The target is an MSMEG_0570 family nitrogen starvation response protein from bacteria.

Target sequence: MPETNFQIQWPDGDQELCYSPSLVVKKYFNADQDYSLSEFVALSRTALQDGSDRVKAQFGFPCSKALGQLKIIEDKAKKYSNLSDPKVRLLKFIDVQPTE

Starting nanobody, numbered sequentially along the chain: QVQLVESGGGLVQAGASLRLSCAASGSIFSYSNYSVGWYRQAPGKQRELVAAIISSGSYINYADSVKGRFTISRDRAKNMVYLQMNSLKPEDTAVYYCNFDLESPYYYYESWGQGTQVTVSS

This is the structural model for those sequences.
């Protein structure tokens, strides 16, 4: 399955390159758009779980890399939970394996 | 090859409703892990996701700017995708595109319609 990455900027300006095992993450986010912290985490959970489910359907086991990425996102989001209206910006998608 | 043809665009006043239709040339809903959706592009802006039915219907996503006003739906028997647009605003003015994709372990297939113009006057 084609993999992609989504590059984000945390509320403090820190950037992170996040992994997805599937292009399906593009159906949950728009590039160059701000999301509230809570919405970003909720969409990330749904998108990465969807990607892991696609891996499980094809290979019989969940995608540990996708679930690991979700845990990283969830843990790092706690750093910003005390801010007033924290925003995460989805900067761009960076495809890892081009489609045929 | 799946061909997609949008219809239902036009010029309307703010507050009006429109329903967009997307006709697919084949049986697109029989696949596993398909996604269908609507994107839009205003002049000078990037194309953006408006609404999607994702992973064969397991998930539905809407852009924040349209939540509560727009509804995506499908008719499996007719191979149709719809976008009901209520309470239209001038900022909804864009070309609206229907999209279909199918992801497998071996390939990724994506098809786009040619688009239908929606213009909302103030």
């Amino acid at each position: 399955m084609p993999e992609t990455n989504f590059q984000i900027q945390w509320p403090d300006g820190d950037q992170e390159l996040c992994y997805s095992p599937s292009l399906v993450v593009k159906k949950y986010f728009n590039a160059d758009q701000d999301y509230s912290l809570s919405e970003f985490v909720a969409l990330s959970r749904t998108a990465l779980q969807d990607g892991s489910d696609r891996v499980k359907a094809q290979f019989g086991f969940p995608c540990s890399k996708a679930l690991g990425q979700l845990k990283i996102i969830e843990d790092k989001a706690k750093k910003y939970s005390n801010l007033s209206d924290p925003k995460v910006r989805l900067l761009k998608f960076i495809d890892v394996q081009p489609t045929e | 090859q799946v061909q997609l043809v949008e219809s239902g665009g036009g010029l309307v006043q703010a507050g009006a409703s429109l329903r967009l239709s997307c006709a697919a040339s084949g049986s697109i809903f029989s696949y596993s892990n398909y996604s269908v959706g609507w994107y839009r592009q205003a002049p000078g802006k990037q194309r953006e996701l408006v609404a999607a039915i994702i992973s064969s219907g397991s998930y539905i996503n809407y852009a924040d700017s349209v939540k509560g006003r727009f509804t995506i739906s499908r008719d499996r028997a007719k191979n149709m995708v719809y976008l009901q647009m209520n309470s239209l605003k001038p900022e909804d003015t864009a070309v609206y595109y229907c999209n279909f994709d199918l992801e497998s372990p071996y390939y990724y297939y994506e098809s786009w319609g040619q688009g239908t113009q929606v213009t909302v006057s103030s």

Nothing here was measured in an assay; all structures and effects on binding are computed predictions.

## Round 1: N33D and S35A

The predicted effect of N33D and S35A, both in CDR1, was strongly detrimental. Binder Asn33 had lain against target Arg54 and made a backbone hydrogen bond to it, whereas aspartate hardly reached it despite the complementary charge. Binder Ala35 still touched target Lys27, as serine had. Weaker contact with the arginine may have mattered, but the mutations were not separated.

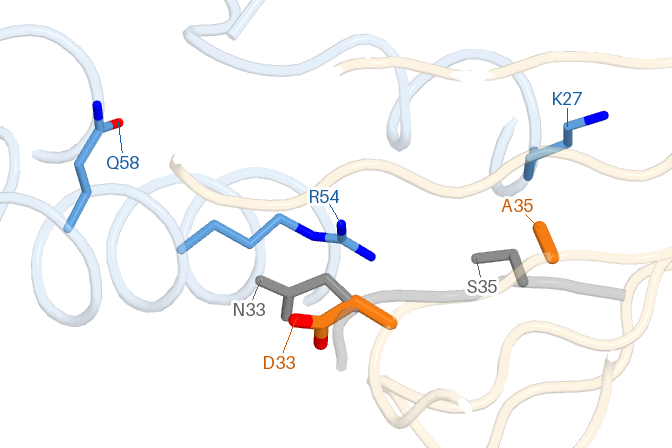
N33D and S35A near target Lys27, Arg54 and Gln58, with old side chains in gray, new ones in orange and target residues in blue. Each close-up shows one of several predicted models, with close polar atoms joined by dashes; the text goes by what most predictions agree on, which may be fewer bonds.

## Round 2: E103Y

E103Y, in CDR3, signaled a large loss of predicted affinity. Binder Glu103 had formed a salt bridge with target Arg54, hydrogen-bonded to Ser22 and the Leu23 backbone, and rested against Met1 and Pro2. The tyrosine variant could not be placed reliably. A bulky, neutral ring probably cannot replace a carboxylate among these polar partners.

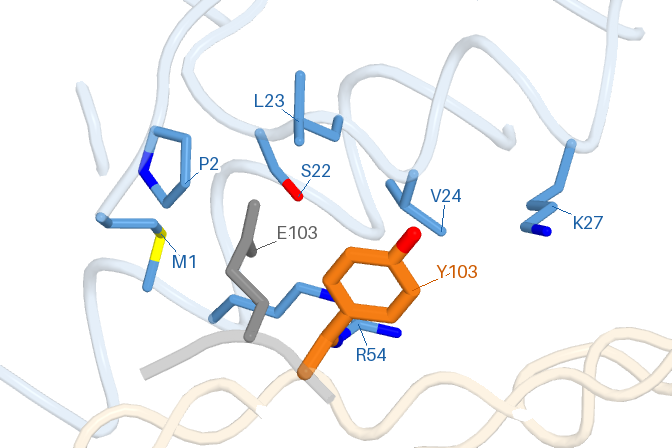
E103Y with target Met1, Pro2, Ser22, Leu23 and Arg54.

## Round 3: N33M and D101T

Together, N33M and D101T strongly disfavored modelled binding. Binder Met33 kept asparagine's packing on target Arg54 but not its backbone hydrogen bond. In CDR3, Thr101 replaced aspartate's salt bridge to target Lys27 with a hydrogen bond and packing. The nanobody also shifted, so the loss cannot be pinned on any one contact.

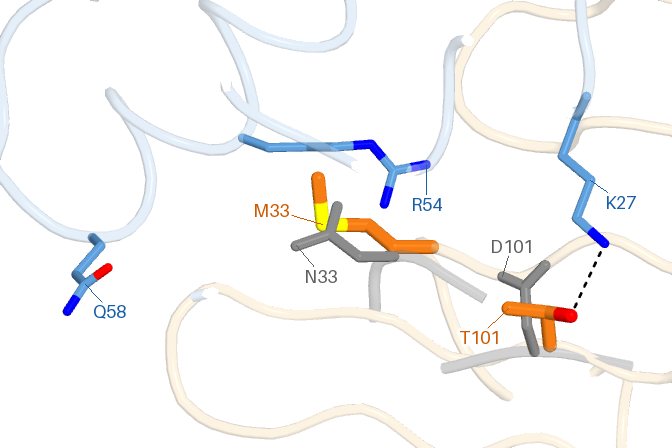
N33M and D101T with target Lys27, Arg54 and Gln58.

## Round 4: A52W

The A52W variant was expected to be far less able to bind. Binder Ala52, in CDR2, had made no persistent contact. Tryptophan reached target Lys27, but the pose moved: binder Tyr39 lost its hydrogen bond to that lysine, and Ser35 and Leu49 stopped packing against it. The indole probably crowded an already well-surrounded side chain.

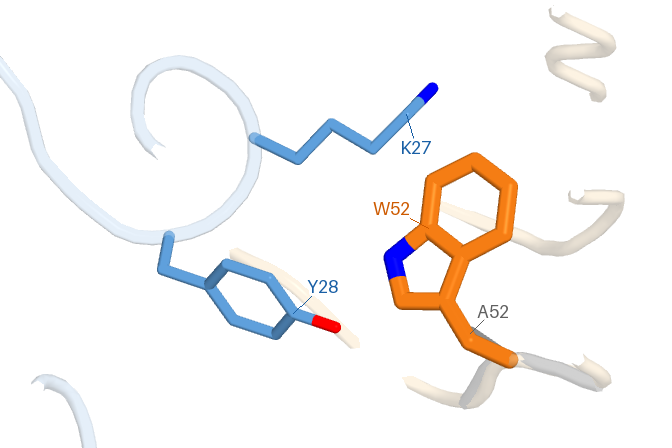
A52W near target Lys27 and Tyr28, with the old binder laid onto the new pose.

## Round 5: N33E and S55G

The computed effect of N33E with S55G was strongly unfavorable. Binder Glu33, like aspartate earlier, gave up asparagine's hold on target Arg54 and only grazed it. Glycine removed the CDR2 hydroxyl through which Ser55 had bonded to target Asp50 and Arg54, and binder Glu103 lost its salt bridge. Stripping several partners from the arginine plausibly explains the result.

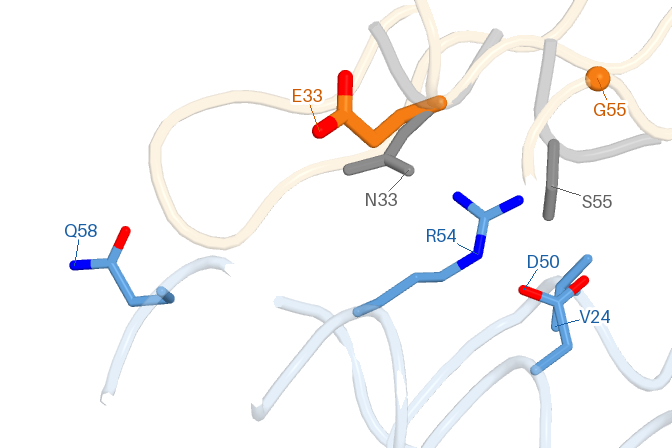
S55G and N33E with target Val24, Asp50, Arg54 and Gln58.

## Round 6: G57S and D101E

G57S with D101E pointed to a gain in predicted affinity, and this variant became the reference. Binder Gly57, in CDR2, had offered no stable contact; serine packed against target Tyr28 and hydrogen-bonded to it. Binder Glu101 lay against target Lys27 without aspartate's salt bridge.

The pose shifted, with binder Ser56 taking over from Ser55 at target Asp50 and Arg54, and binder Tyr59 moving from target Thr46 to Leu43. Those exchanges had also occurred in round 3, so the new bond to Tyr28 is a more appealing explanation, though neither mutation was tested alone.

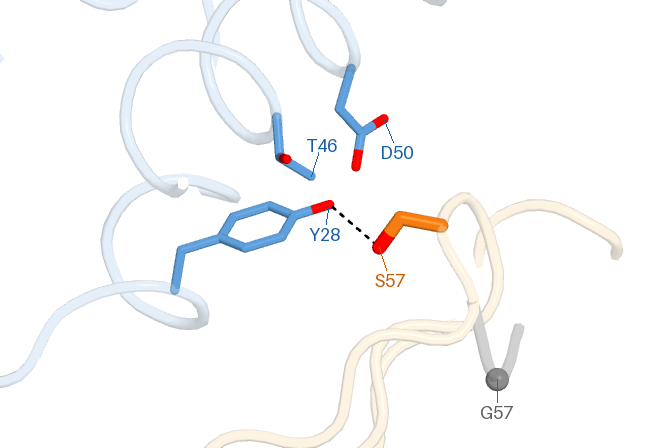
G57S near target Tyr28, Thr46 and Asp50, with the old binder laid onto the new pose.

## Round 7: N61Q and P105A

N61Q and P105A weighed heavily against predicted binding. Binder Asn61, in CDR2, had hydrogen-bonded to target Asn30 and the backbone of Lys27 and Tyr28. Binder Pro105, in CDR3, had a backbone bond to target Met1 and nestled among Met1, Arg54, Gln58 and Phe59. No dependable pose emerged. The longer amide may have overshot its partners, or alanine may have offered too little surface.

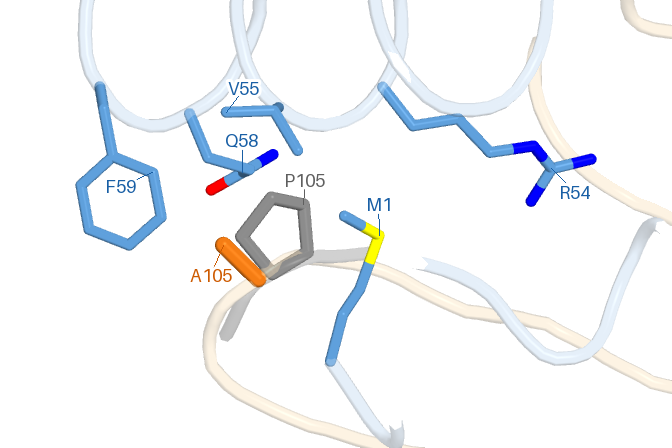
P105A with target Met1, Arg54, Gln58 and Phe59.

## Round 8: S35T

The S35T variant was predicted to bind about as well as the reference, which was kept. Threonine touched target Lys27 as serine had, so the extra methyl appeared tolerated. Binder Glu101 and Glu103 gained salt bridges to target Lys27 and Arg54, while CDR3 lost packing on target Pro2 and Phe59, for no net benefit.

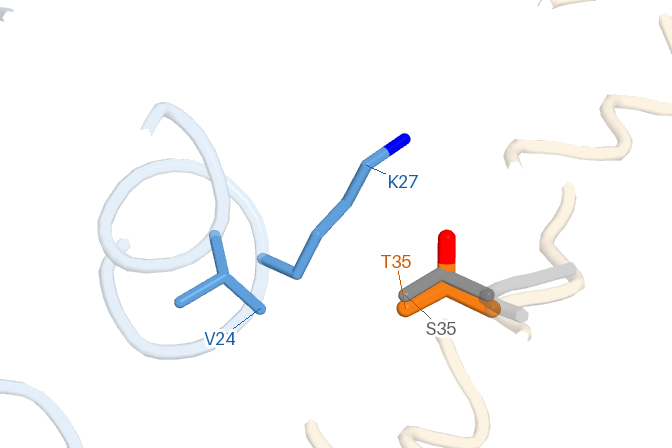
S35T beside target Val24 and Lys27.

## Round 9: E103D and Y108F

The modelled effect of E103D and Y108F, both in CDR3, was severely detrimental. Binder Asp103 kept hydrogen bonds to target Ser22 and Arg54, but lost the one to the Leu23 backbone and the packing on Pro2 and Ser22. Binder Phe108 retained tyrosine's contacts with target Pro2 and Leu23 but not Thr99. The shorter acid was the likelier culprit, apparently lacking glutamate's reach.

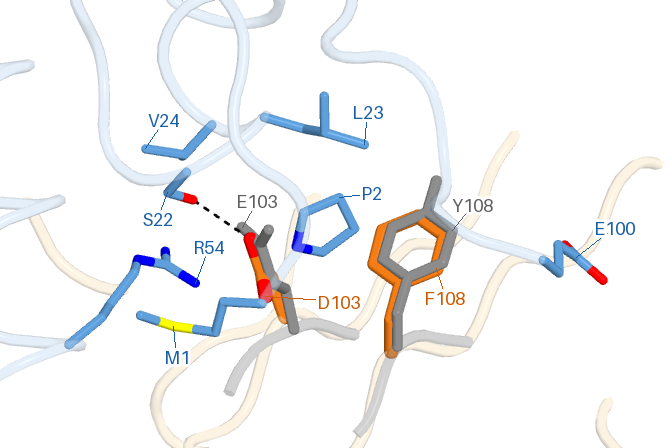
E103D and Y108F with target Met1, Pro2, Ser22, Leu23 and Arg54.

## Round 10: A52E and E103D

A52E with E103D indicated a steep drop in predicted affinity. Binder Ala52 had only brushed target Lys27, while Glu103 had engaged target Met1, Pro2, Ser22, Leu23 and Arg54. The variant had no trustworthy pose. The shortened acid was again suspect, and glutamate at position 52 may have been too large despite the nearby positive charge.

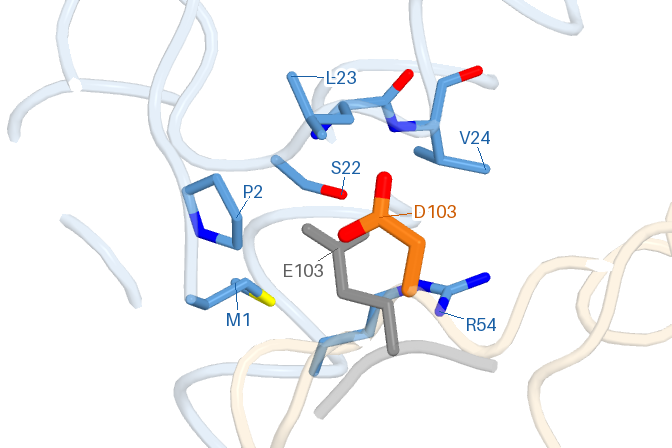
E103D near target Met1, Ser22, Leu23 and Arg54, with the variant laid onto the earlier design's pose.

## Round 11: P105V and Y108F

P105V and Y108F had a roughly neutral influence on computed binding and were not adopted. Binder Val105 preserved proline's backbone bond to target Met1 and its packing on Met1, Gln58 and Phe59, losing Arg54. Binder Phe108 still covered target Pro2 and Leu23. The tyrosine hydroxyl thus seemed dispensable, strengthening the case against E103D in round 9.

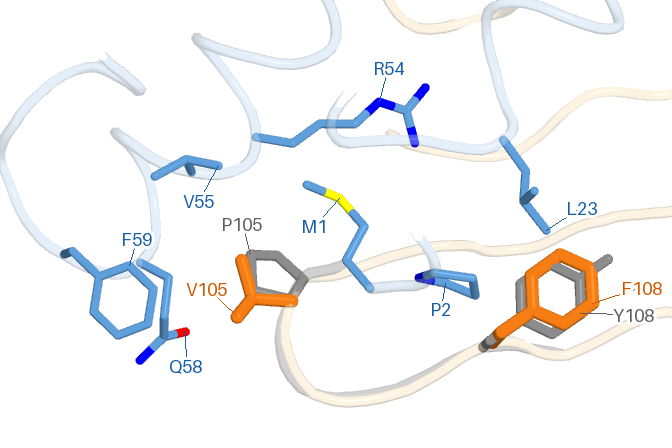
P105V and Y108F with target Met1, Pro2, Leu23, Gln58 and Phe59.

## Round 12: S57A

The S57A variant was expected to bind much more weakly. Without its hydroxyl, binder residue 57 lost both the hydrogen bond and the packing with target Tyr28, and touched Asp50 instead. Binder Asn61 and Asp64 also lost bonds to target Asn30 and Gln33, and Asp64 approached the like-charged target Glu39. This single mutation suggested that the serine helps to seat this side of the nanobody.

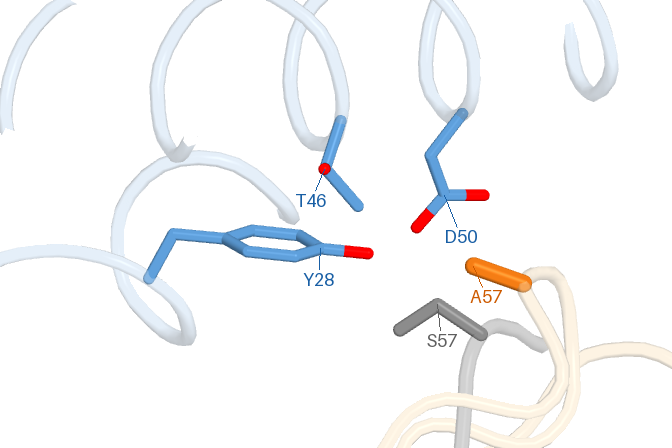
S57A with target Tyr28, Thr46 and Asp50.

## Round 13: S35V and Y108R

The predicted effect of S35V and Y108R was very unfavorable. Binder Val35 still contacted target Lys27, although binder Leu49 no longer did. Arginine at 108 kept tyrosine's contact with target Leu23 but lost Pro2 and Thr99. A flexible, charged chain may cover this nonpolar patch poorly, though losing the hydroxyl at 35 could also have contributed.

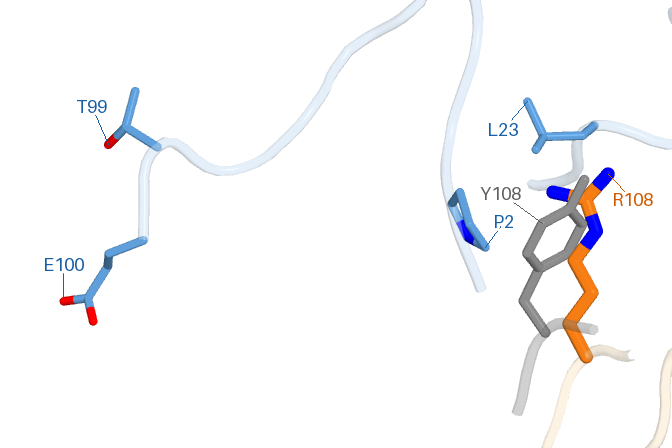
Y108R with target Pro2, Leu23, Thr99 and Glu100.

## Round 14: I54Y

I54Y, in CDR2, raised the prospect of a major loss of modelled affinity. Binder Ile54 had packed against target Lys27 and Tyr28, where an aliphatic side chain suits the lysine's hydrocarbon stem and the aromatic ring. With tyrosine, the complex could not be modelled convincingly, probably because the space was too tight.

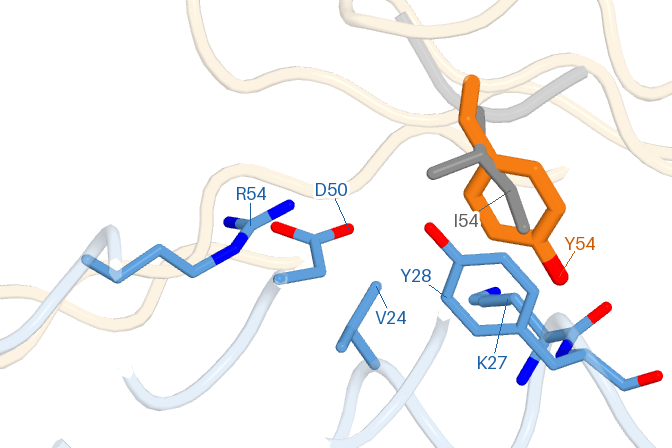
I54Y near target Val24, Lys27 and Tyr28, with the variant laid onto the earlier design's pose.

## Round 15: I54V and Y108D

I54V and Y108D disfavored predicted binding, though less severely than I54Y. Binder Val54 maintained isoleucine's contacts with target Lys27 and Tyr28. Binder Asp108 lost the ring's packing, leaving target Leu23 and scarcely reaching Met1 and Pro2. Uncovering that patch is a plausible cause, but valine's smaller volume may share the blame.

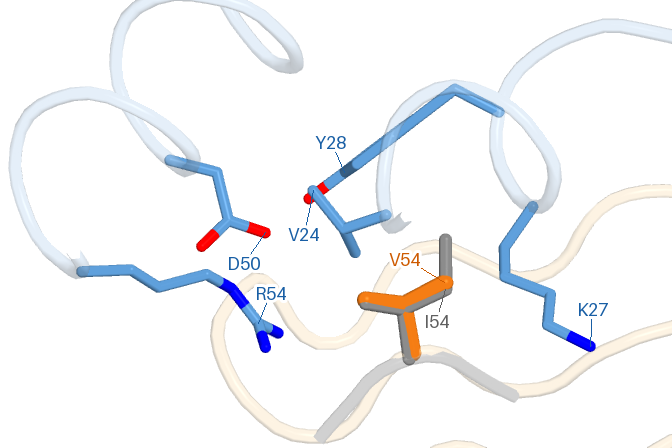
I54V with target Val24, Lys27, Tyr28, Asp50 and Arg54.

## Round 16: N33Y

The N33Y variant was predicted to be better able to bind and became the reference. Binder Asn33 had by now only marginal contact with target Arg54; tyrosine packed against both Arg54 and Ala57. A broad ring suits arginine's flat guanidinium and aliphatic stem, probably offering more surface than the acids or methionine had. Binder Glu103 traded backbone-mediated bonds for a salt bridge to target Arg54, and binder Pro105 gained contacts with target Ala57 and Gln58.

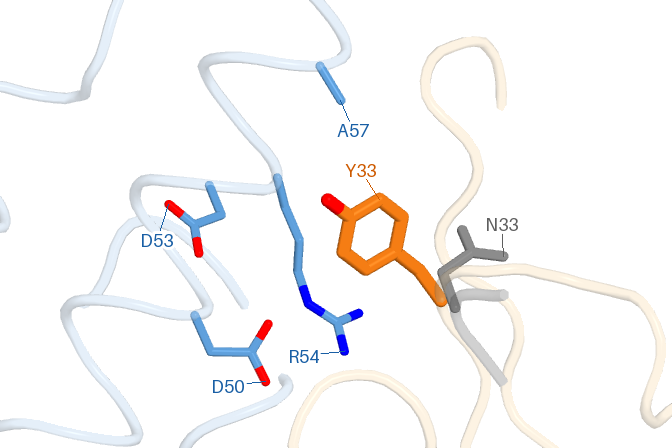
N33Y with target Asp50, Asp53, Arg54 and Ala57.

## Round 17: S35T and Y107E

The computed effect of S35T with Y107E was about neutral, and the reference stood. Binder Thr35 again matched serine's contact with target Lys27. Position 107, in CDR3, made no lasting contact as either tyrosine or glutamate, consistent with the lack of change.

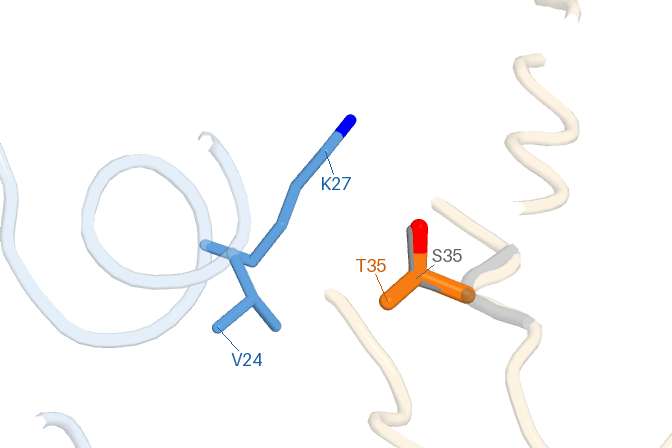
S35T next to target Val24 and Lys27.

## Round 18: E103I and Y108V

E103I and Y108V signaled a sharp fall in predicted affinity. Binder Glu103 had bonded to target Ser22 and Arg54, and Tyr108 had covered target Pro2 and Leu23. The variant yielded no reliable pose. Isoleucine cannot make those side-chain bonds and valine offers less surface than a ring, so both may have hurt.

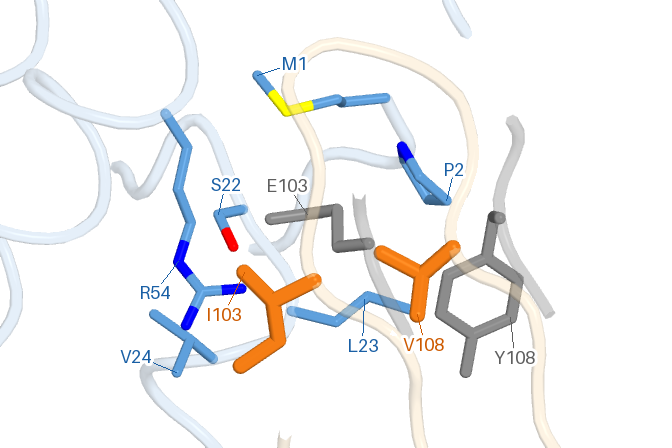
E103I and Y108V near target Pro2, Ser22, Leu23 and Arg54, with the variant laid onto the earlier design's pose.

## Round 19: S58G and Y107E

S58G, in CDR2, together with Y107E favored modelled binding, and both were carried forward. Neither position contacted the target consistently before or after, but binder Glu110 gained a salt bridge to target Lys27. Round 17 hints that glycine mattered, perhaps by relaxing the loop beside binder Ser57. However, it was never tested alone, and the mutated residues' contacts do not explain the gain.

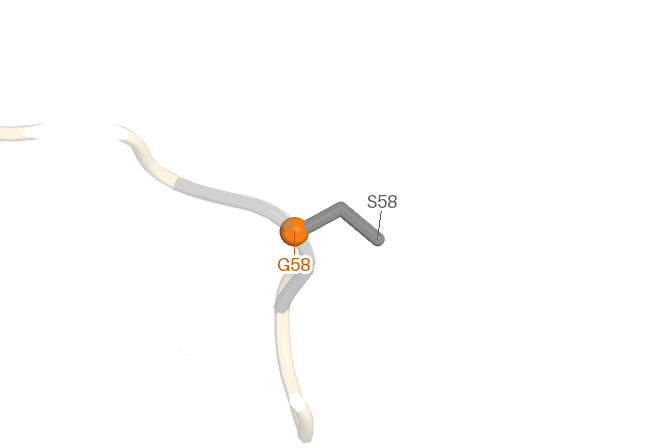
S58G, with no target residue close enough to be drawn.

## What the target wants

The best design came from round 19 and carried N33Y, G57S, S58G, D101E and Y107E. It had a confidently modelled interface and was predicted to bind far better than the starting nanobody.

Final sequence: QVQLVESGGGLVQAGASLRLSCAASGSIFSYSYYSVGWYRQAPGKQRELVAAIISSSGYINYADSVKGRFTISRDRAKNMVYLQMNSLKPEDTAVYYCNFELESPYEYYESWGQGTQVTVSS

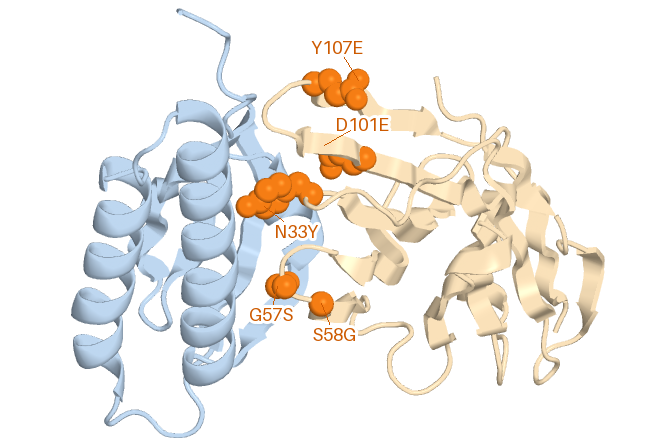
The whole final complex, with the target in pale blue, the binder in pale orange and side chains that differ from the start as orange spheres.

The predictions favored surrounding target Lys27 with both polar and nonpolar partners. Binder Glu101 and Glu110 supplied salt bridges, Tyr39 and Asn99 hydrogen bonds, and Ser35, Leu49 and Ile54 packing. Threonine was tolerated at 35. Beside the lysine, target Tyr28 favored a small hydroxyl at binder position 57, with Ile54 and Tyr59 against it and Asn61 bonding to its backbone.

Around target Arg54, the predictions favored an aromatic ring at binder position 33 and glutamate at 103, which also reached target Ser22. Binder Ser56 linked the arginine and target Asp50. Further along CDR3, the preference appeared to be a compact nonpolar residue at 105, proline or valine, and a ring at 108 over target Pro2 and Leu23.

The predictions argued most directly against bulk at binder positions 52 and 54, removing the hydroxyl at 57, and replacing Glu103. Acids at 33 and nonaromatic residues at 108 also fared poorly, although always alongside another mutation. Extra salt bridges appeared in losing variants too, so the predictions favored charge pairing only where the surrounding fit was preserved.